# Nanobody variants against beta-lactamase

The starting design is a 121-residue nanobody (VHH) directed at beta-lactamase. How it sits on the target is uncertain, as modelling gives it no reliable placement. All structures and outcomes here come from computation rather than laboratory measurement.

Target sequence: MFKEGSPIAYDAPAELKKWPSLKGERQKDRGPPYMVYNGTLADCVRELMGKPIKGISLYDIMTKPQAAFDQTVLSPGDAAEIAMRKDFPKA

Starting design: QVQLVESGGGVVQPGRSLRLSCAASGFTISDYYMGWYRQAPGKQRELVASIIEWFGLTYYADSVKGRFTISRDNSKNTMYLQMNSLKPEDTAVYYCAKGRGWLPPDDGGVWGQGTQVTVSS

Structure prediction before any mutation:
């Protein structure tokens, strides 16, 4: 997913957003996702990865591209991968 | 209450195998970051292997890749570390740990008491 060996800019701006849901599934036709938290990329990853398993799939992190990745939307799985990195900063 | 109990350590000759177990109570292991750590005398505790089952992610330290395998049995709420081709350098106290949610443990994580593994001729 992420470019191997590329550093992540953990201090980059990011937003944690939550999608509207029905029975735990995203309902894209019920409106846009709304912001529930903002800060650095590391802060948003930490916020998301500290949440309980129920409903975790309703969240995305919005950020800007960087050397390690081109996407502007990071899934909960992407966030978990970042949080497992050896260099992931402690709070 | 949350508890982790390691077992399966022992003294073995180089090249032999051991399987460590980490029995968990008070929480469901598949819902959390779970990891195996080790600490040799005079060294810092190091991450050996970890798993986040929900996202299908595993990690192995370079020193153990291809020799160690992390696994779990969710019906027994137990995590395992299969250690093959053991070397004297693997001698350490091995700990299992539960993270905070999907995050690796920090000072506030839950740790077992440890099980000794000694690899010597």
């Amino acid at each position: 997913m992420f470019k191997e060996g590329s550093p992540i800019a953990y201090d980059a701006p990011a937003e944690l957003k939550k999608w509207p849901s029905l029975k735990g599934e995203r309902q894209k036709d019920r409106g846009p996702p709304y912001m529930v938290y903002n800060g650095t990329l590391a802060d948003c990853v930490r916020e998301l990865m500290g949440k309980p398993i129920k409903g975790i799939s309703l969240y995305d992190i919005m950020t800007k591209p960087q050397a390690a990745f081109d996407q502007t939307v990071l899934s909960p799985g992407d966030a978990a991968e970042i949080a497992m990195r050896k260099d992931f900063p402690k709070a | 209450q949350v508890q982790l109990v390691e077992s399966g350590g022992g003294v073995v000759q180089p090249g032999r195998s051991l399987r460590l177990s980490c029995a968990a109570s008070g929480f469901t292991i598949s819902d959390y970051y779970m990891g195996w750590y080790r600490q040799a005398p005079g060294k810092q505790r190091e991450l050996v292997a970890s798993i986040i089952e929900w996202f299908g992610l595993t990690y192995y330290a370079d020193s153990v890749k291809g020799r160690f395998t992390i696994s779990r049995d969710n019906s027994k709420n137990t995590m395992y570390l299969q250690m093959n081709s053991l070397k004297p350098e693997d001698t350490a106290v091995y700990y299992c740990a539960k993270g905070r949610g999907w995050l690796p443990p920090d000072d506030g994580g839950v740790w077992g008491q440890g099980t000794q593994v000694t690899v010597s001729s």

Residues are numbered sequentially along each chain, not by an antibody scheme. Every change is in the binder, and each variant is built from and compared with the reference, the best design up to that point.

## 1. L57I

With L57I in CDR2, predicted binding is weaker. Neither design can be placed reliably, so contacts cannot explain the difference. The starting design remains the reference.

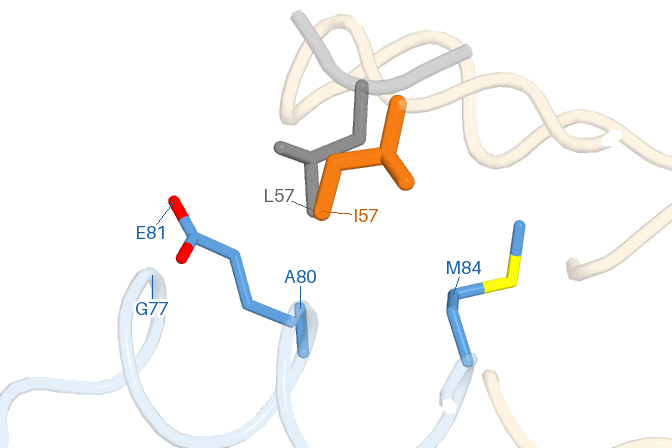
L57I near target G77, A80, E81 and M84, with the old side chain in gray, the new one in orange and target residues in blue. Dashes in these pictures mark polar contacts in a single prediction; the text goes by what most predictions agree on, which may be fewer bonds.

## 2. F55P and P104G

Combining F55P in CDR2 with P104G in CDR3 reduces predicted binding. Adding or removing a proline can alter a loop's shape, but the placement is still uncertain and the two effects cannot be separated. Neither change is kept.

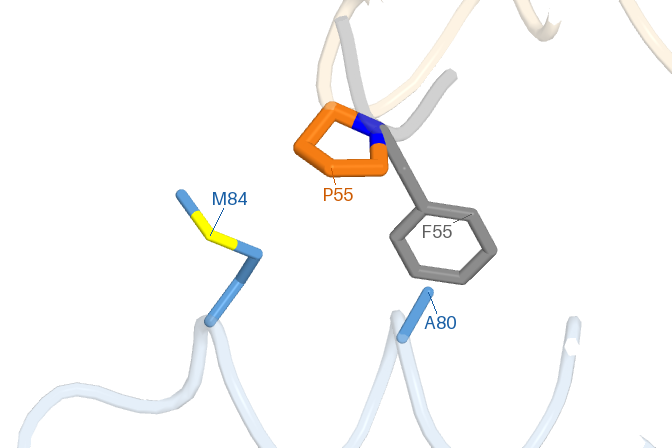
F55P with target A80 and M84, the old binder laid onto the new pose.

## 3. Y59V

The CDR2 change Y59V is predicted to be beneficial. The binder now takes up a well-defined position, with V59 against target M84. A compact hydrophobic side chain may fit beside this methionine more easily than a tyrosine ring does. This variant becomes the reference.

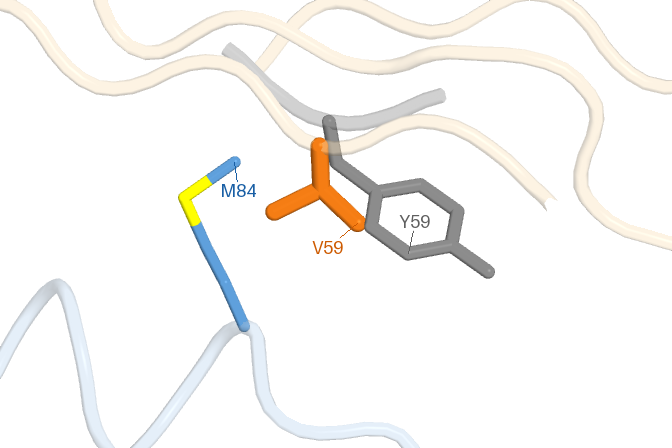
Y59V beside target M84.

## 4. V59Y and L103S

Predicted binding is much weaker with V59Y and L103S together. In the reference, V59 meets target M84 and L103 rests on target R46 and M49, whereas the variant has no dependable placement. Undoing Y59V and replacing a hydrophobic leucine with a small polar serine could both contribute. Both changes are dropped.

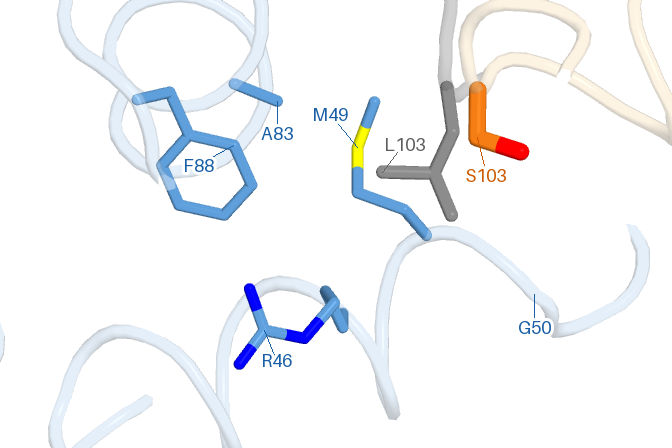
L103S with target R46, M49, G50, A83 and F88.

## 5. W102L

W102L in CDR3 greatly improves predicted binding. Like tryptophan, leucine lies against target M49 and I53 and forms a main-chain hydrogen bond with M49. A hydrogen bond to the backbone of target K51 disappears, and binder D106 loses its packing and salt bridge with target K90.

These losses do not explain a gain. Possibly leucine covers the same hydrophobic patch with less crowding than the bulky indole. W102L is carried forward.

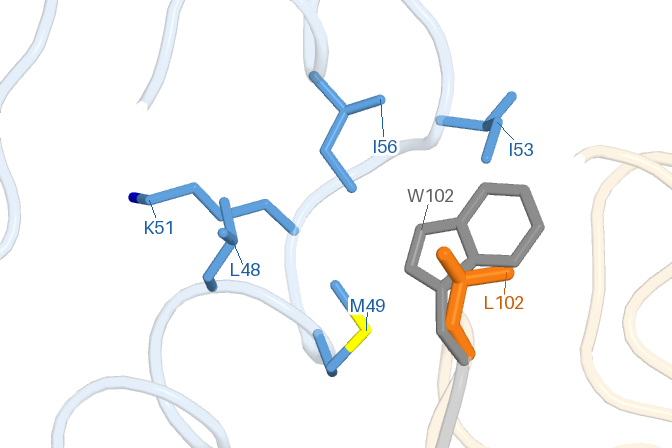
W102L among target L48, M49, K51, I53 and I56.

## 6. W54F and L103M

The variant with W54F in CDR2 and L103M in CDR3 outperforms the reference in silico. F54 keeps the contact with target I53 and adds target I56. M103 retains target R46 and M49 while also reaching target A83 and F88, perhaps because methionine is longer and more flexible than leucine. Both changes extend hydrophobic packing, so neither can be credited alone. Both enter the reference.

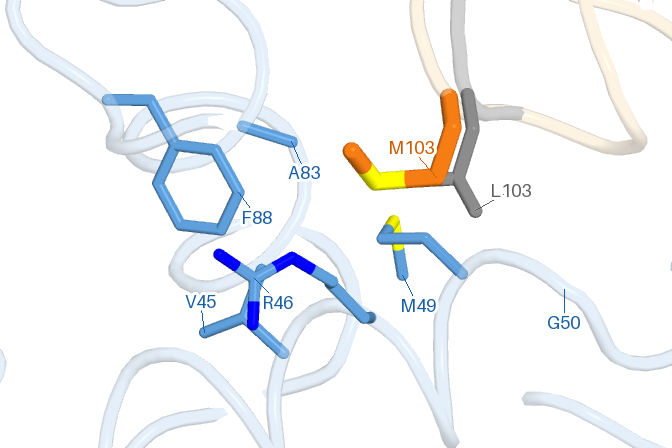
L103M with target V45, R46, M49, G50, A83 and F88.

## 7. M103E

M103E is predicted to be strongly deleterious. Where methionine nestles against target R46, M49, A83 and F88, glutamate only grazes target R46, M49 and G50. Despite the nearby arginine, this site seems to favor nonpolar packing over a carboxylate, which is costly to remove from water. M103 stays.

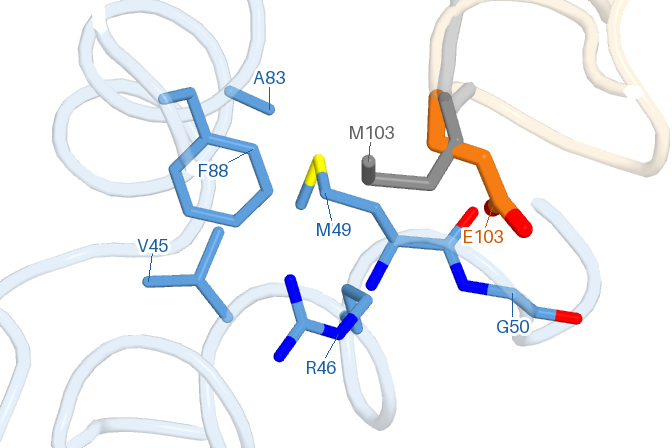
M103E alongside target V45, R46, M49, G50, A83 and F88.

## 8. S50W

Introducing S50W in CDR2 sharply reduces predicted binding. Serine hardly reaches target M84. Tryptophan does press against it, but binder I52 loses its own contact with that methionine. The large ring probably disturbs a cluster that already fits well, and the reference keeps S50.

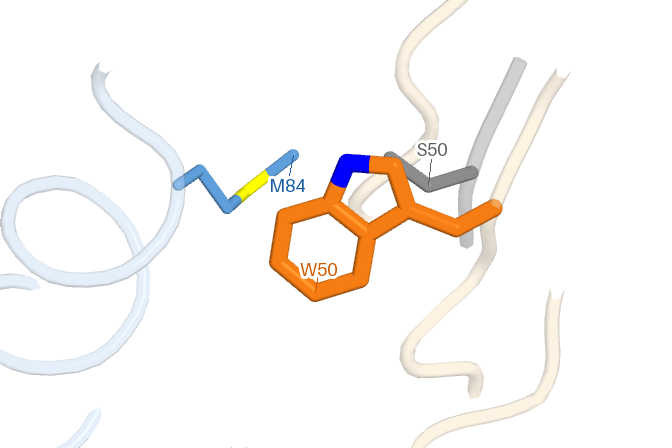
S50W next to target M84.

## 9. R100L

With R100L in CDR3, predicted binding is essentially unchanged. Arginine and leucine both merely brush target M49, which suggests that neither adds much to the interface. The change is not adopted.

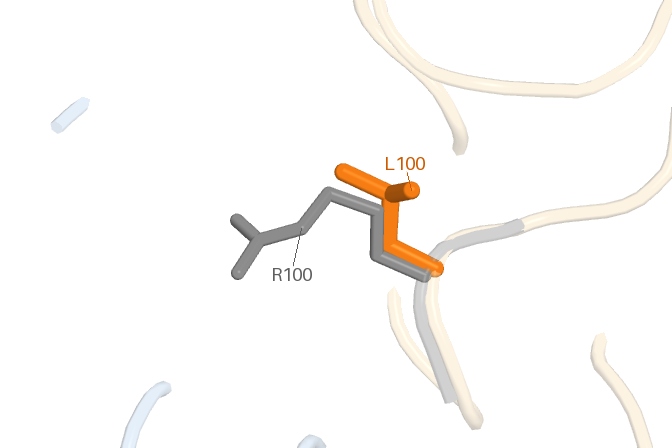
R100L, with no target residue close enough to be drawn.

## 10. L102R

The L102R variant underperforms in silico by a wide margin. Arginine preserves leucine's packing and main-chain hydrogen bond with target M49, adds hydrogen bonds to the target backbone at M49 and K51, and contacts target I53. However, the binder shifts, and its P104 comes away from target A83. The new bonds may not repay that displacement or the cost of a charge on a hydrophobic patch. L102 is retained.

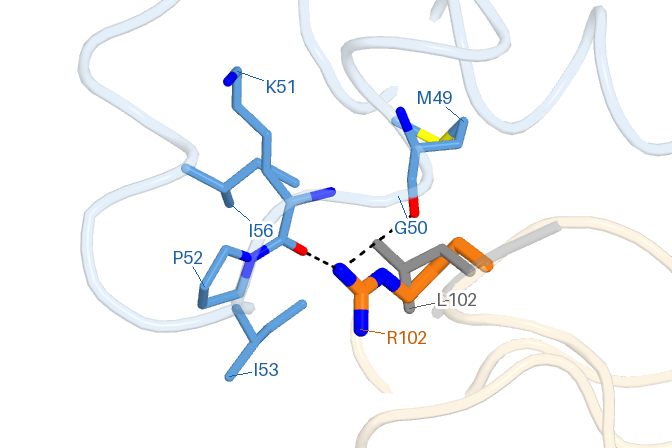
L102R with target M49, G50, K51, P52, I53 and I56.

## 11. L102G

L102G makes predicted binding much weaker. The main-chain hydrogen bond with target M49 survives, but glycine has no side chain to lay against that residue. Elsewhere, binder F55 gains contact with target I56, while binder D31 loses target I53. The backbone bond alone appears insufficient, and glycine may also loosen the loop. The reference stands.

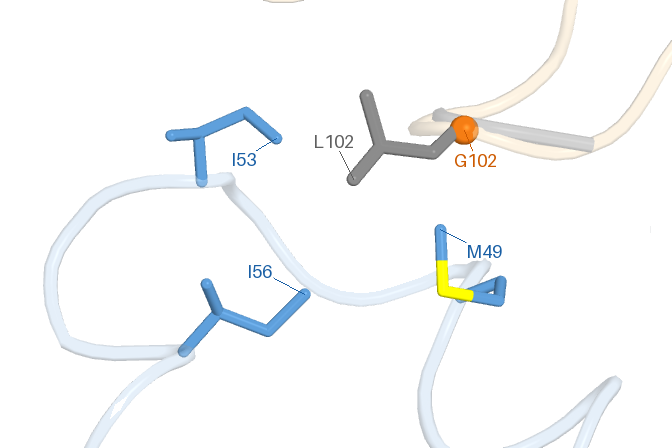
L102G near target M49, I53 and I56.

## 12. P104G

On its own, P104G is predicted to be highly deleterious. Proline sits against target A83 in the reference, and with glycine the binder can no longer be positioned with confidence. The ring plausibly supplies both a nonpolar contact and stiffness that holds CDR3 in shape. P104 stays.

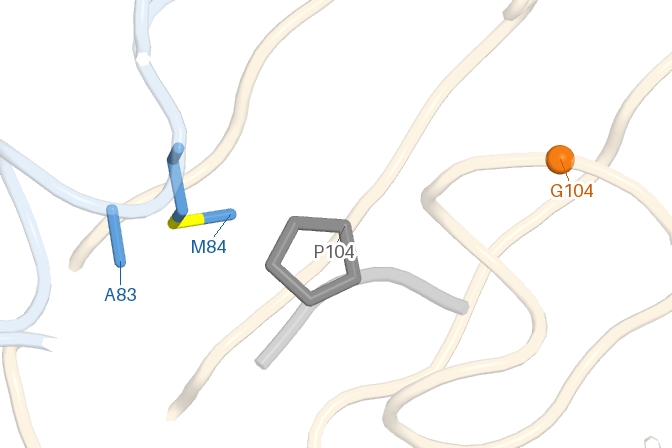
P104G with target A83 and M84, the variant laid onto the earlier design's pose.

## 13. G101H

Predicted binding is stronger with G101H in CDR3. Glycine only skims target M49, whereas histidine lies along target G50, K51 and P52, where a helix gives way to a loop. Binder M103 also gains a main-chain hydrogen bond with target M49. The ring seems to cover unused surface and may help seat the neighboring backbone. This variant is the new reference.

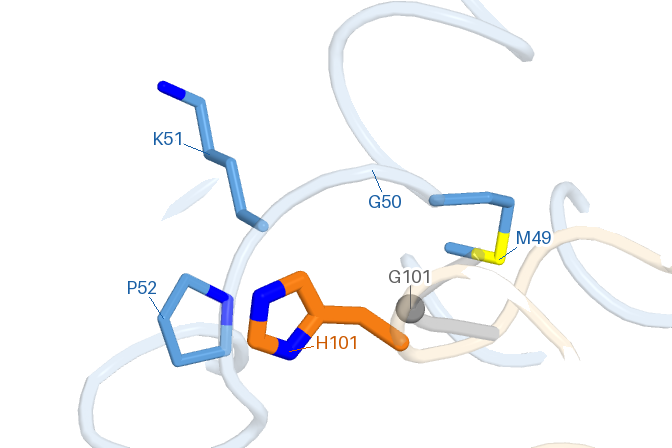
G101H beside target M49, G50, K51 and P52.

## 14. M103N

M103N greatly reduces predicted binding. Methionine contacts target R46, M49 and F88 and shares a backbone hydrogen bond with M49, but the asparagine variant has no trustworthy placement. Since a neutral amide fares badly as well as glutamate, the likely problem is lost hydrophobic bulk and not charge alone. The change is discarded.

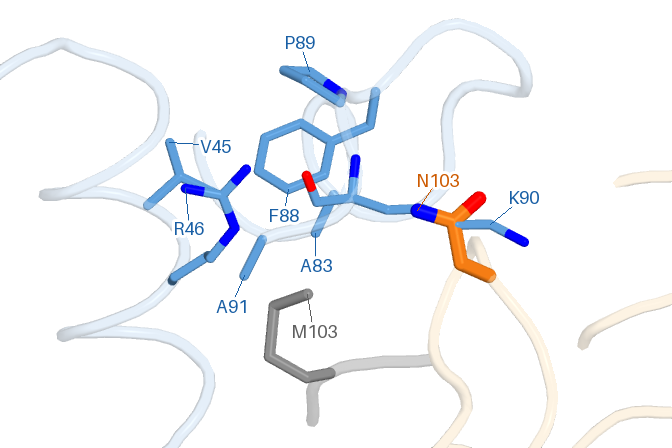
M103N with target V45, R46, A83, F88, P89, K90 and A91, the variant laid onto the earlier design's pose.

## 15. L57I and H101G

Together, L57I and H101G give far weaker predicted binding. I57 meets the same target residues as leucine: A80, E81 and M84. G101 trades packing on target G50, K51 and P52 for a glancing contact with target M49, and binder M103 loses its backbone hydrogen bond.

The lost contacts point to H101G, but L57I is unfavorable alone in variant 1 and may share responsibility. Neither change is kept.

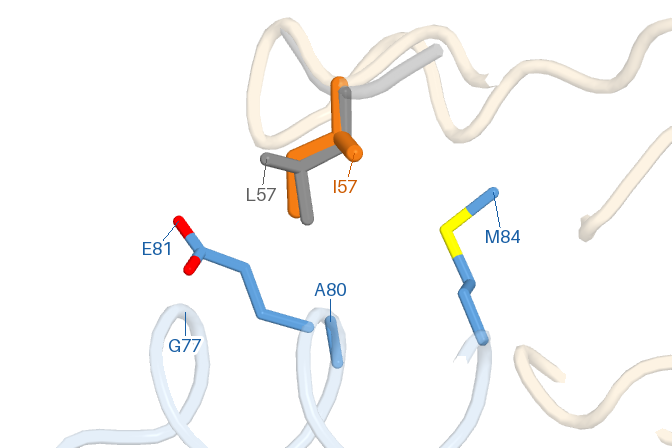
L57I with target G77, A80, E81 and M84.

## 16. F55R and R100W

The pairing of F55R and R100W markedly underperforms in silico. In the reference, F55 covers target P76, G77 and A80, while R100 makes only marginal contact with target M49 and G50. The variant's position is unresolved. Replacing an aromatic ring with a charge on that nonpolar surface is a plausible cause, although the bulk of W100 cannot be excluded. The reference is unchanged.

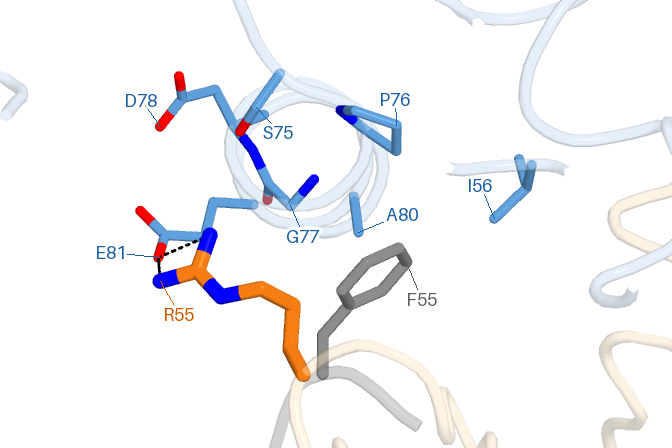
F55R with target I56, S75, P76, G77, D78, A80 and E81.

## The final design

Variant 13 is the best of the series. It carries W54F, Y59V, G101H, W102L and L103M, its interface is modelled with confidence, and its predicted binding is much stronger than that of the starting design.

Final sequence: QVQLVESGGGVVQPGRSLRLSCAASGFTISDYYMGWYRQAPGKQRELVASIIEFFGLTVYADSVKGRFTISRDNSKNTMYLQMNSLKPEDTAVYYCAKGRHLMPPDDGGVWGQGTQVTVSS

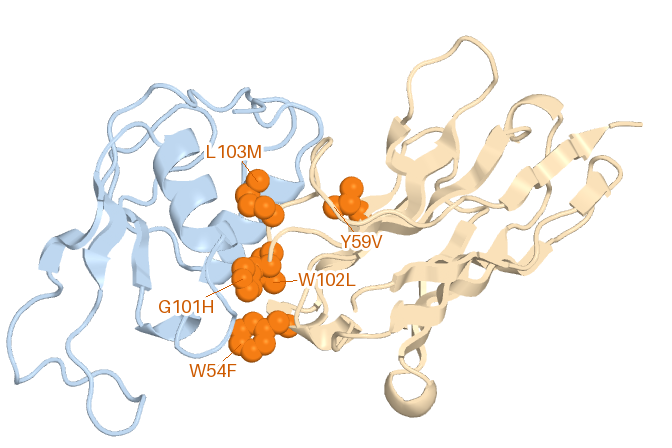
The whole final complex, with the target in pale blue, the binder in pale orange and side chains that differ from the start as orange spheres.

## What this target wants from a binder

The predictions favor a largely hydrophobic interface, with CDR3 anchored on target M49. Binder L102 and M103 both pack against that residue and hydrogen-bond to its backbone. Position 102 does best with a medium aliphatic side chain, and position 103 with a nonpolar one that reaches target R46 and F88. On either side, the ring of H101 covers target G50 to P52, and the rigid P104 meets target A83.

Around target M84, the favored arrangement is binder Y33, I52, L57 and a compact V59, with position 50 left small. Aromatic F54 lies on target I53 and I56, and F55 on target P76, G77 and A80, though neither position is varied alone. Binder D31 also contacts target I53.

The predictions disfavor polar or charged residues at binder position 103, tryptophan or arginine at 102, glycine at 101, 102 or 104, large aromatics at 50 or 59, and isoleucine at 57. Overall, they reward nonpolar side chains of fitting size more than extra side-chain hydrogen bonds or salt bridges.